Engineer: How does a nanobody grip a surface that mixes charged and polar helix side chains with aromatic and aliphatic ones on neighbouring strands? That is the problem at this site on a DUF7009 family protein from Flavobacteriaceae.

Target sequence: MKVRIKGNSIRMRITKTEVSQFCKTGYIQEETQFINSTFTYALISQADALEMTATFEDNKLIIVLPLGSIEDWENSKKVGFSHSISLTDGKKLSLLVEKDFTCLEDRGEDESENYPNPKLQH

Starting nanobody (VHH): QVQLQESGGGLVQAGGSLRLSCAASGTWSEILWIGWYRQAPGKERELVAGINIFGTTKYADSVKSRFTISRDNAKNTVYLQMNSLKPEDTAVYYCAANLKSQSLTEYWGQGTQVTVSS

Computed backbone of the complex, before any changes:
């Protein structure tokens, strides 16, 4: 399970096995251990959730998906789910949850500010 | 680090009822999911019903109207109420658990036999 945070944008990528487990149990998590604390990032499904949301409390980053939106996701062609949450002051929090595919190809990200990839020069 | 003990299996007439119990010892607060699975002779093990820590339940289509899963946190036990039993429900029933911190690892009980006679 992978998490990427870039400003007000959070992406979680989960493997085929993790998708299967998440669709079965409604929960998947991973932890990063620090000296004095543990950072947990988790994906949960809830029947009473109306939309995709995210919270950060007690060192836990949790994205919630509506249970109905993930039915059959394991066996579908749907790559993932996205939602934008309006915050105070006109800010937005962008959420993306997706299946983790092998990345042998160029990613569809804006890479204009990244360092050049040495393997692609020349 | 969880041990599961099934009970409540046995021989029952078609149309009858049984209540299976899955008692968990060890780290109850870490249990994310407890499911009941069954395996008939010559068949693969299949999910019958499961419940997660949020109370969300899942049922196989073949049992939805007849079986009810429930959770008793005070007794660290999950129950499967099986009503209107049919001969095709005959199988060994296992409970299994996944822990939050090890959500890909399954901990299995020893199984209990359910036999439904016609």
């Amino acid at each position: 399970m992978k998490v990427r945070i870039k400003g007000n944008s959070i992406r979680m990528r989960i493997t085929k096995t993790e998708v299967s487990q998440f669709c079965k149990t409604g929960y998947i998590q991973e932890e990063t251990q620090f000296i004095n604390s543990t950072f947990t990032y988790a994906l949960i499904s809830q029947a009473d959730a109306l939309e995709m949301t995210a919270t950060f409390e007690d060192n836990k980053l949790i994205i919630v998906l509506p249970l109905g939106s993930i039915e059959d996701w394991e066996n579908s062609k749907k790559v993932g789910f996205s939602h934008s949450i309006s915050l105070t002051d006109g800010k937005k929090l962008s959420l993306l949850v997706e299946k983790d595919f092998t990345c042998l190809e160029d990613r569809g990200e804006d890479e204009s500010e990244n360092y050049p990839n040495p393997k692609l020069q020349h | 680090q969880v041990q599961l003990q099934e009970s409540g299996g046995g021989l029952v007439q078609a149309g009858g009822s049984l209540r299976l119990s899955c008692a968990a010892s060890g780290t109850w607060s870490e249990i994310l999911w407890i499911g009941w699975y069954r395996q008939a002779p010559g068949k693969e093990r299949e999910l019958v019903a499961g419940i997660n820590i949020f109370g969300t339940t899942k049922y196989a289509d073949s049992v939805k109207s007849r079986f009810t899963i429930s959770r008793d946190n005070a007794k660290n036990t999950v129950y499967l109420q099986m009503n209107s039993l049919k001969p095709e429900d005959t199988a060994v029933y296992y409970c299994a658990a996944n822990l939050k911190s090890q959500s890909l690892t399954e901990y299995w009980g020893q199984g209990t036999q359910v036999t439904v006679s016609s």

Analyst: Polar groups need partners to replace the water they lose, while nonpolar ones need a close fit. All structures and binding outcomes here are computed, not measured. Numbering runs sequentially along each chain, without an antibody scheme. Each mutant is compared with the incumbent, the best design so far.

Engineer: Take the binder's F54→Y. In CDR2, F54 rests against target Y27 and I44.

Analyst: The substitution is predicted to be deleterious, and no reliable pose emerges. The ring gains only a hydroxyl, which may be hard to accommodate in this starting interface.

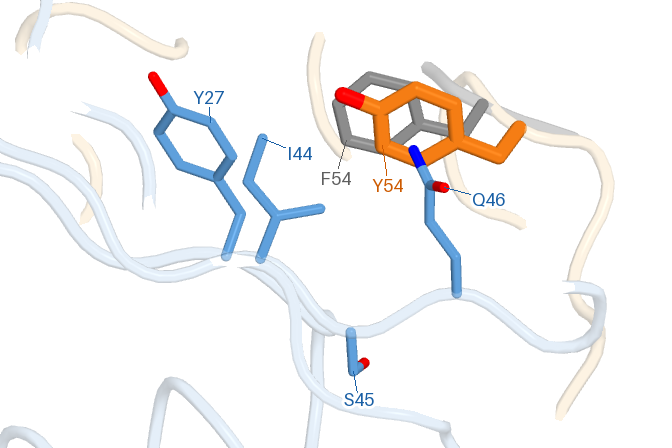
Binder F54→Y near target Y27 and I44, with the old side chain gray, the new one orange and target residues blue. Here and below, any dashes link polar atoms that lie close in one sampled model; the description keeps to bonds found in a majority of the models.

Engineer: What about S103→A with L104→D in CDR3? The S103 backbone hydrogen-bonds to target Q21, and L104 lies against target T17, E18 and Q21.

Analyst: This pair is predicted to be deleterious. Its placement is uncertain. Aspartate would trade a nonpolar contact for a negative charge near E18, a plausible cost, though the alanine may contribute.

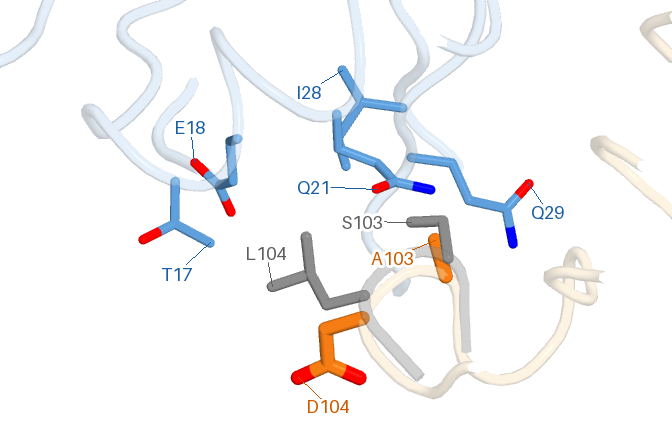
S103→A and L104→D, laid onto the earlier pose, with target T17, E18, Q21, I28 and Q29.

Engineer: And K58→P with E106→D? K58 in CDR2 grazes target C23 and K24, while E106 in CDR3 forms a salt bridge with K24.

Analyst: Together they are predicted to be deleterious, with no dependable binding geometry. Proline could distort the backbone, and the shorter aspartate might fall short of K24 despite keeping the charge.

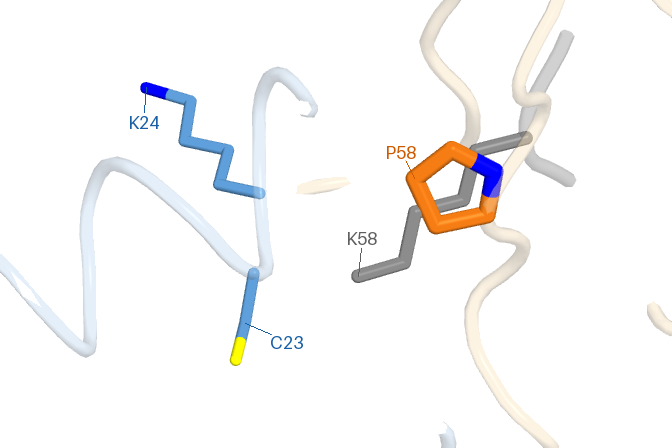
K58→P beside target C23 and K24.

Engineer: How does F54→L fare, replacing the ring that touches target Y27 and I44?

Analyst: Leucine is predicted to be deleterious. The mutant cannot be placed with confidence. It stays hydrophobic, but may lack the broad, flat face that suits Y27.

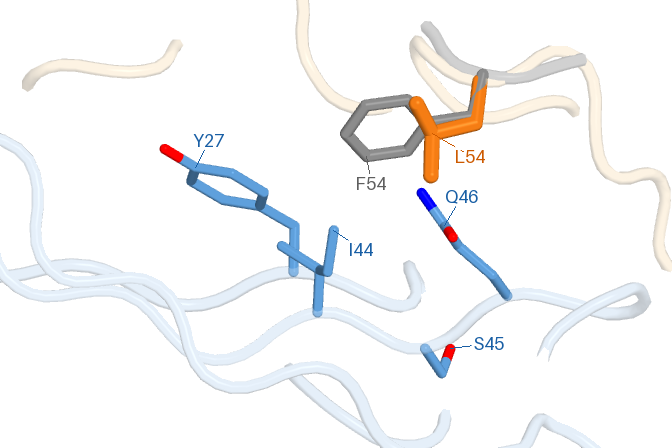
F54→L, laid onto the earlier pose, near target Y27, I44, S45 and Q46.

Engineer: And F54→V, at that same contact with target Y27 and I44?

Analyst: Valine too is predicted to be deleterious, without a trustworthy pose. Short and branched close to the backbone, it probably cannot span both target residues.

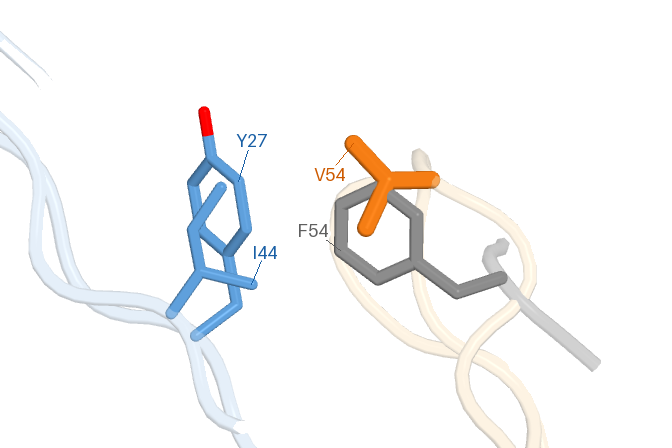
F54→V with target Y27 and I44.

Engineer: Consider N52→W with E106→L. N52 in CDR2 hydrogen-bonds to the backbone of target T25, and E106 pairs with target K24.

Analyst: The combination is predicted to be deleterious, and its docking is unresolved. Tryptophan may crowd the backbone that asparagine meets, and leucine cannot form a salt bridge. Either could be responsible.

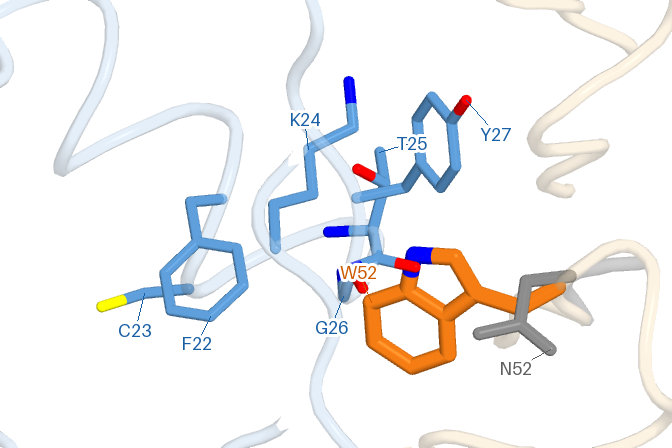
N52→W, laid onto the earlier pose, beside target residues F22 through Y27.

Engineer: What of N52→Y with K58→Y? N52 has that bond to target T25, and K58 only brushes target C23 and K24.

Analyst: The two tyrosines are predicted to be deleterious. No convincing pose results. Two rings may be too bulky where the target's helix ends, but their effects cannot be separated.

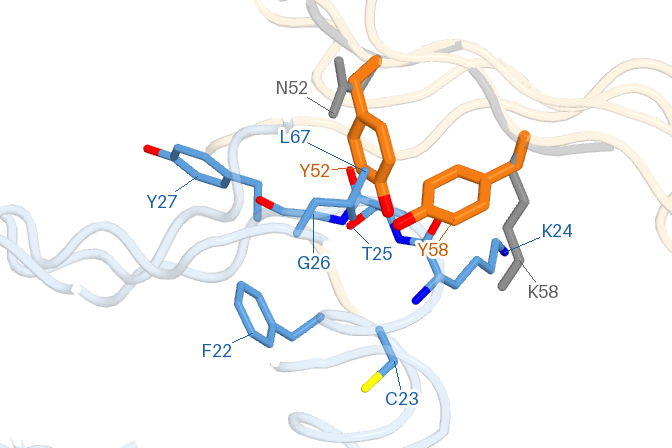
N52→Y and K58→Y, laid onto the earlier pose, with target F22 through Y27 and L67.

Engineer: Next is F54→M with S101→K. F54 contacts target Y27 and I44, and S101 in CDR3 hardly reaches target Q29.

Analyst: This mutant is predicted to be deleterious, again with uncertain placement. Flexible methionine may replace a rigid ring poorly, although the added lysine charge could also matter.

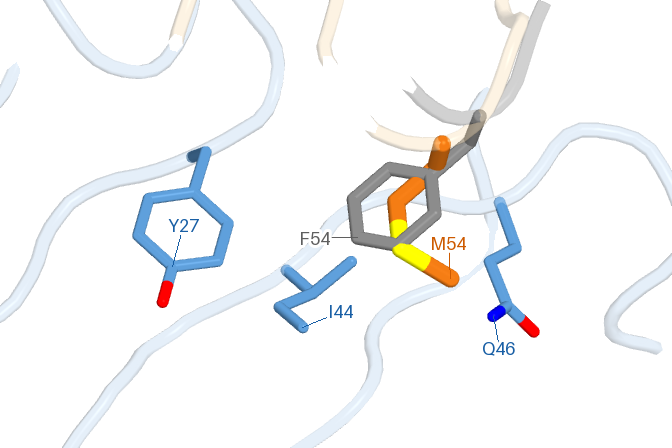
F54→M near target Y27, I44 and Q46.

Engineer: What does N98→D do? N98 in CDR3 hydrogen-bonds to target Q21.

Analyst: It is predicted to be deleterious and yields no credible pose. Aspartate is about the same size, but cannot donate a side-chain hydrogen bond and is costlier to strip of water. That suggests a neutral amide suits Q21 better.

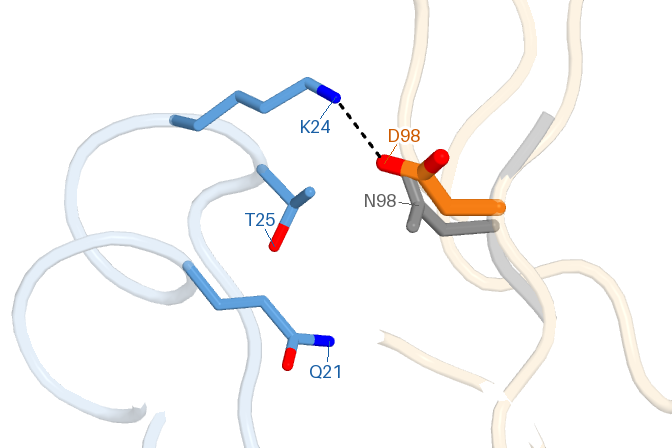
N98→D with target Q21, K24 and T25.

Engineer: Now L32→F with F54→Y. L32 in CDR1 sits against target T25 and Y27, and F54 against target Y27 and I44.

Analyst: The pair is predicted to be beneficial and becomes the incumbent, replacing the starting design. Both new residues keep their predecessors' partners, so the contacts alone do not explain the gain. Since F54→Y alone is predicted to be deleterious, F32 seems to make the difference, perhaps by covering T25 and Y27 more fully. Whether Y54 helps alongside it or is merely tolerated remains unknown.

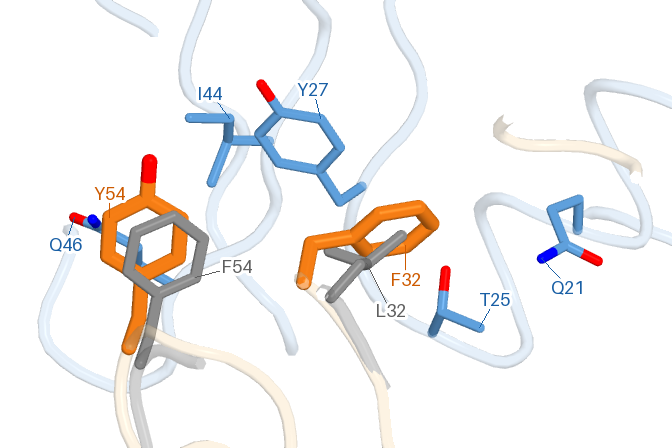
L32→F and F54→Y with target Q21, T25, Y27, I44 and Q46.

Engineer: From there, what about F32→Y? F32 leans on target T25 and Y27.

Analyst: This is predicted to be strongly beneficial, and the incumbent now carries Y32 and Y54. Y32 keeps both contacts and adds a hydrogen bond to target Q21. The binder's S103 gives up its backbone bond to Q21 and bonds to the backbone of target Q29, while framework L47 gains contact with target K24. The hydroxyl probably lets one side chain tie the helix to the strand, with CDR3 settling differently in response.

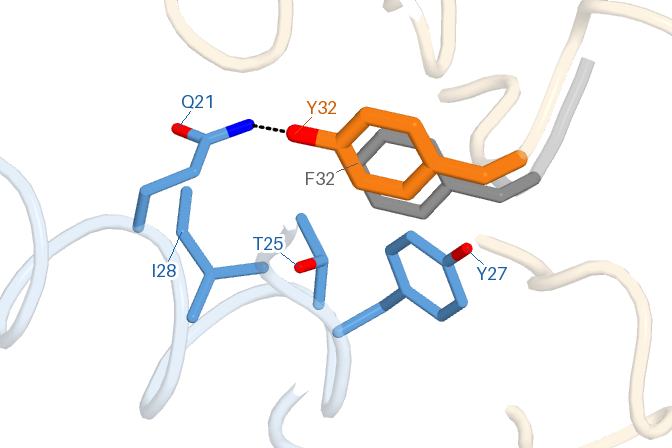
F32→Y among target Q21, T25, Y27 and I28.

Engineer: How about Y32→L with N52→R? Y32 bonds to target Q21 and touches T25 and Y27, while N52 bonds to the target's T25 backbone.

Analyst: These are predicted to be strongly deleterious, leaving no reliable pose. Leucine removes both ring and hydroxyl, and arginine puts a long, charged side chain in place of a compact amide. Both changes could contribute.

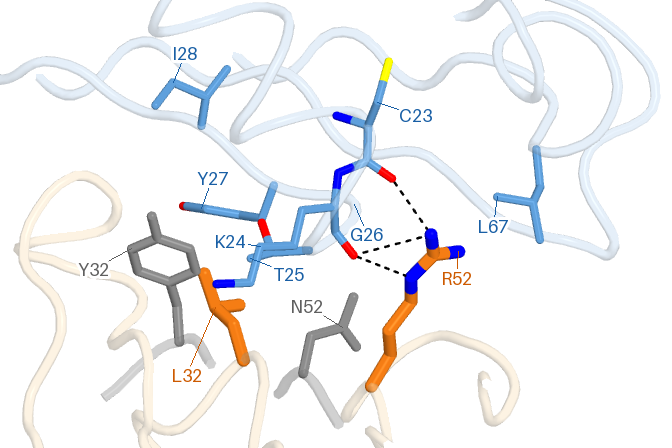
Y32→L and N52→R with target C23 through I28 and L67.

Engineer: And Y54→L with S103→Q? Y54 contacts target Y27 and I44. S103 now touches target I28 and bonds to the Q29 backbone.

Analyst: That mutant is predicted to be deleterious. Q103 preserves serine's contacts and adds packing against Q29, but L54 touches only I44. The binder's K100 also loses its contact with Y27 and its backbone bond to Q29. Thinner coverage of Y27 is a plausible cause, consistent with the earlier leucine at 54, though glutamine might be what disturbs K100.

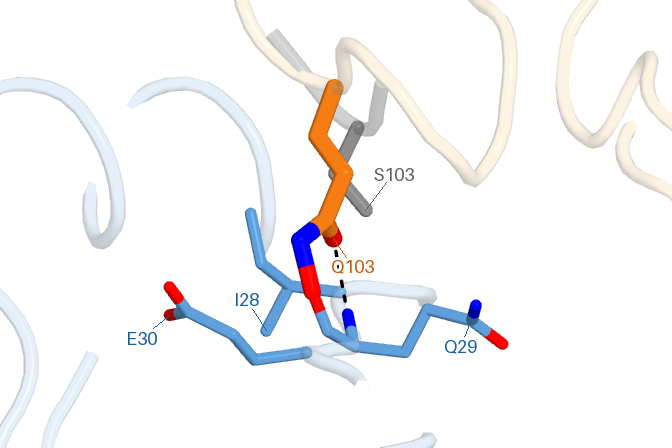
S103→Q beside target I28, Q29 and E30.

Engineer: What happens with I53→F and K58→W in CDR2? In the incumbent, I53 touches target Y27, and K58 bonds to the backbone of target C23 and lies against K24.

Analyst: They are predicted to be strongly deleterious, and the binding arrangement becomes uncertain. Tryptophan is unlikely to reproduce lysine's reach to that backbone, and phenylalanine may crowd Y27. Neither is tested alone.

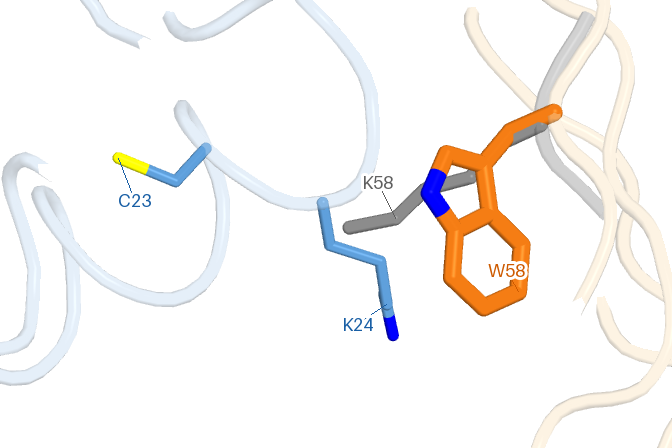
K58→W, laid onto the earlier pose, beside target C23 and K24.

Engineer: Take S103→G, where serine meets target I28 and the Q29 backbone.

Analyst: Glycine is predicted to be strongly deleterious. It makes no persistent target contact, the pose shifts, and the binder's L104 loses contact with target E18. Removing the side chain and freeing the backbone probably loosens this stretch of CDR3, so the cost spreads to its neighbour.

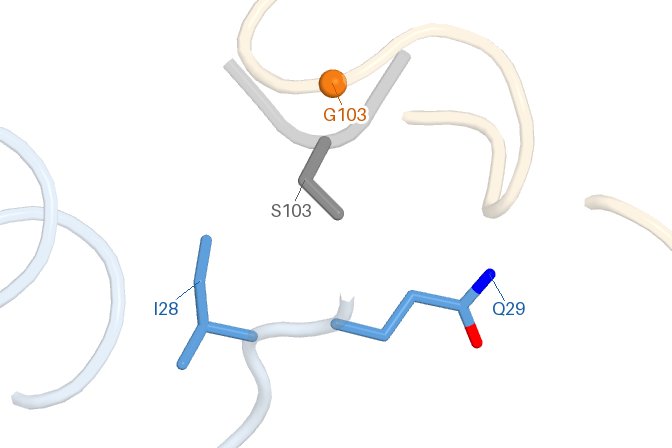
S103→G near target I28 and Q29.

Engineer: What about Y32→N, replacing the residue that bonds to target Q21 and covers T25 and Y27?

Analyst: Asparagine is predicted to be strongly deleterious. N32 keeps only the Y27 contact, and the S103 backbone bonds to Q21 again, as in the starting design. Polarity alone seems insufficient, since asparagine lacks tyrosine's reach and packing surface.

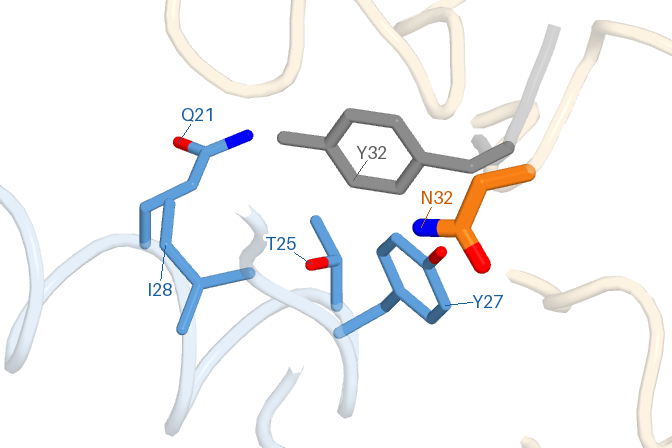
Y32→N with target Q21, T25, Y27 and I28.

Engineer: And Y32→I with S101→D? Y32 engages target Q21, T25 and Y27, while S101 skims target Q29 and E31.

Analyst: The pairing is predicted to be strongly deleterious. I32 touches only Y27, and D101 remains at the fringe. Elsewhere, binder L47 loses K24, Y54 loses Y27, and S103 loses its bond to the Q29 backbone. Removing tyrosine is the likelier cause, given the asparagine result, but an acid near E31 may add to it.

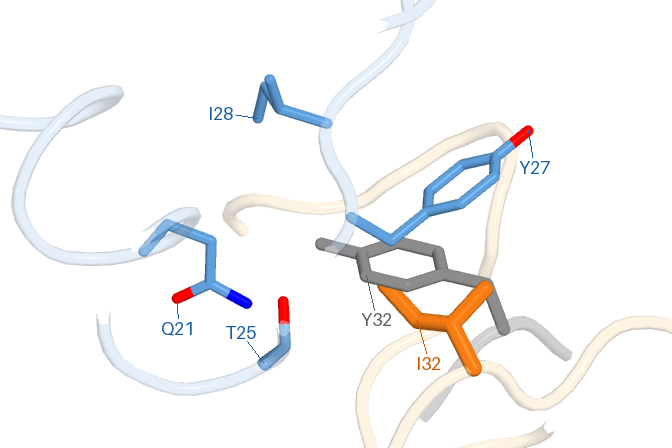
Y32→I with target Q21, T25, Y27 and I28.

Engineer: Which design comes out best overall?

Analyst: The one carrying L32→Y and F54→Y. It is predicted to be far better than the start, with moderate confidence in the modelled interface.

Final sequence: QVQLQESGGGLVQAGGSLRLSCAASGTWSEIYWIGWYRQAPGKERELVAGINIYGTTKYADSVKSRFTISRDNAKNTVYLQMNSLKPEDTAVYYCAANLKSQSLTEYWGQGTQVTVSS

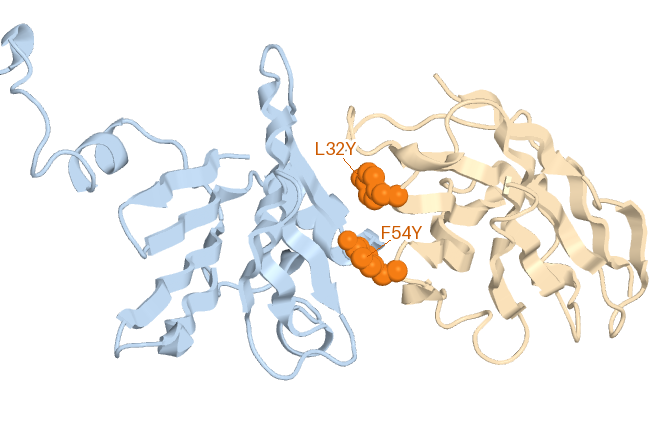
The whole final complex, target pale blue and binder pale orange, with side chains that differ from the start as orange spheres.

Engineer: So what does this target want from a binder?

Analyst: The predictions favor, above all, tyrosine at binder position 32, whose ring covers target T25 and Y27 while it hydrogen-bonds to Q21. They favor an aromatic at 54 against target Y27 and I44, with tyrosine supported only when 32 is also aromatic. Binder W33, I53 and K100 add packing around target K24, T25 and Y27.

Among polar contacts, they favor a neutral amide at 98 for target Q21 and serine over glycine at 103 for the Q29 backbone. Target K24 is met by the E106 salt bridge, a Y37 hydrogen bond and L47 packing. N52 and K58 bond to target backbone, and L104 covers the helix. The case for keeping N52, K58, L104 and E106 is less direct, since each changes only alongside another substitution.

The predictions argue against smaller, nonaromatic residues at 32 or 54, an acid at 98 and glycine at 103. More tentatively, they disfavor bulky replacements at 52, 53 and 58, an acid at 104, and shortening or neutralizing E106.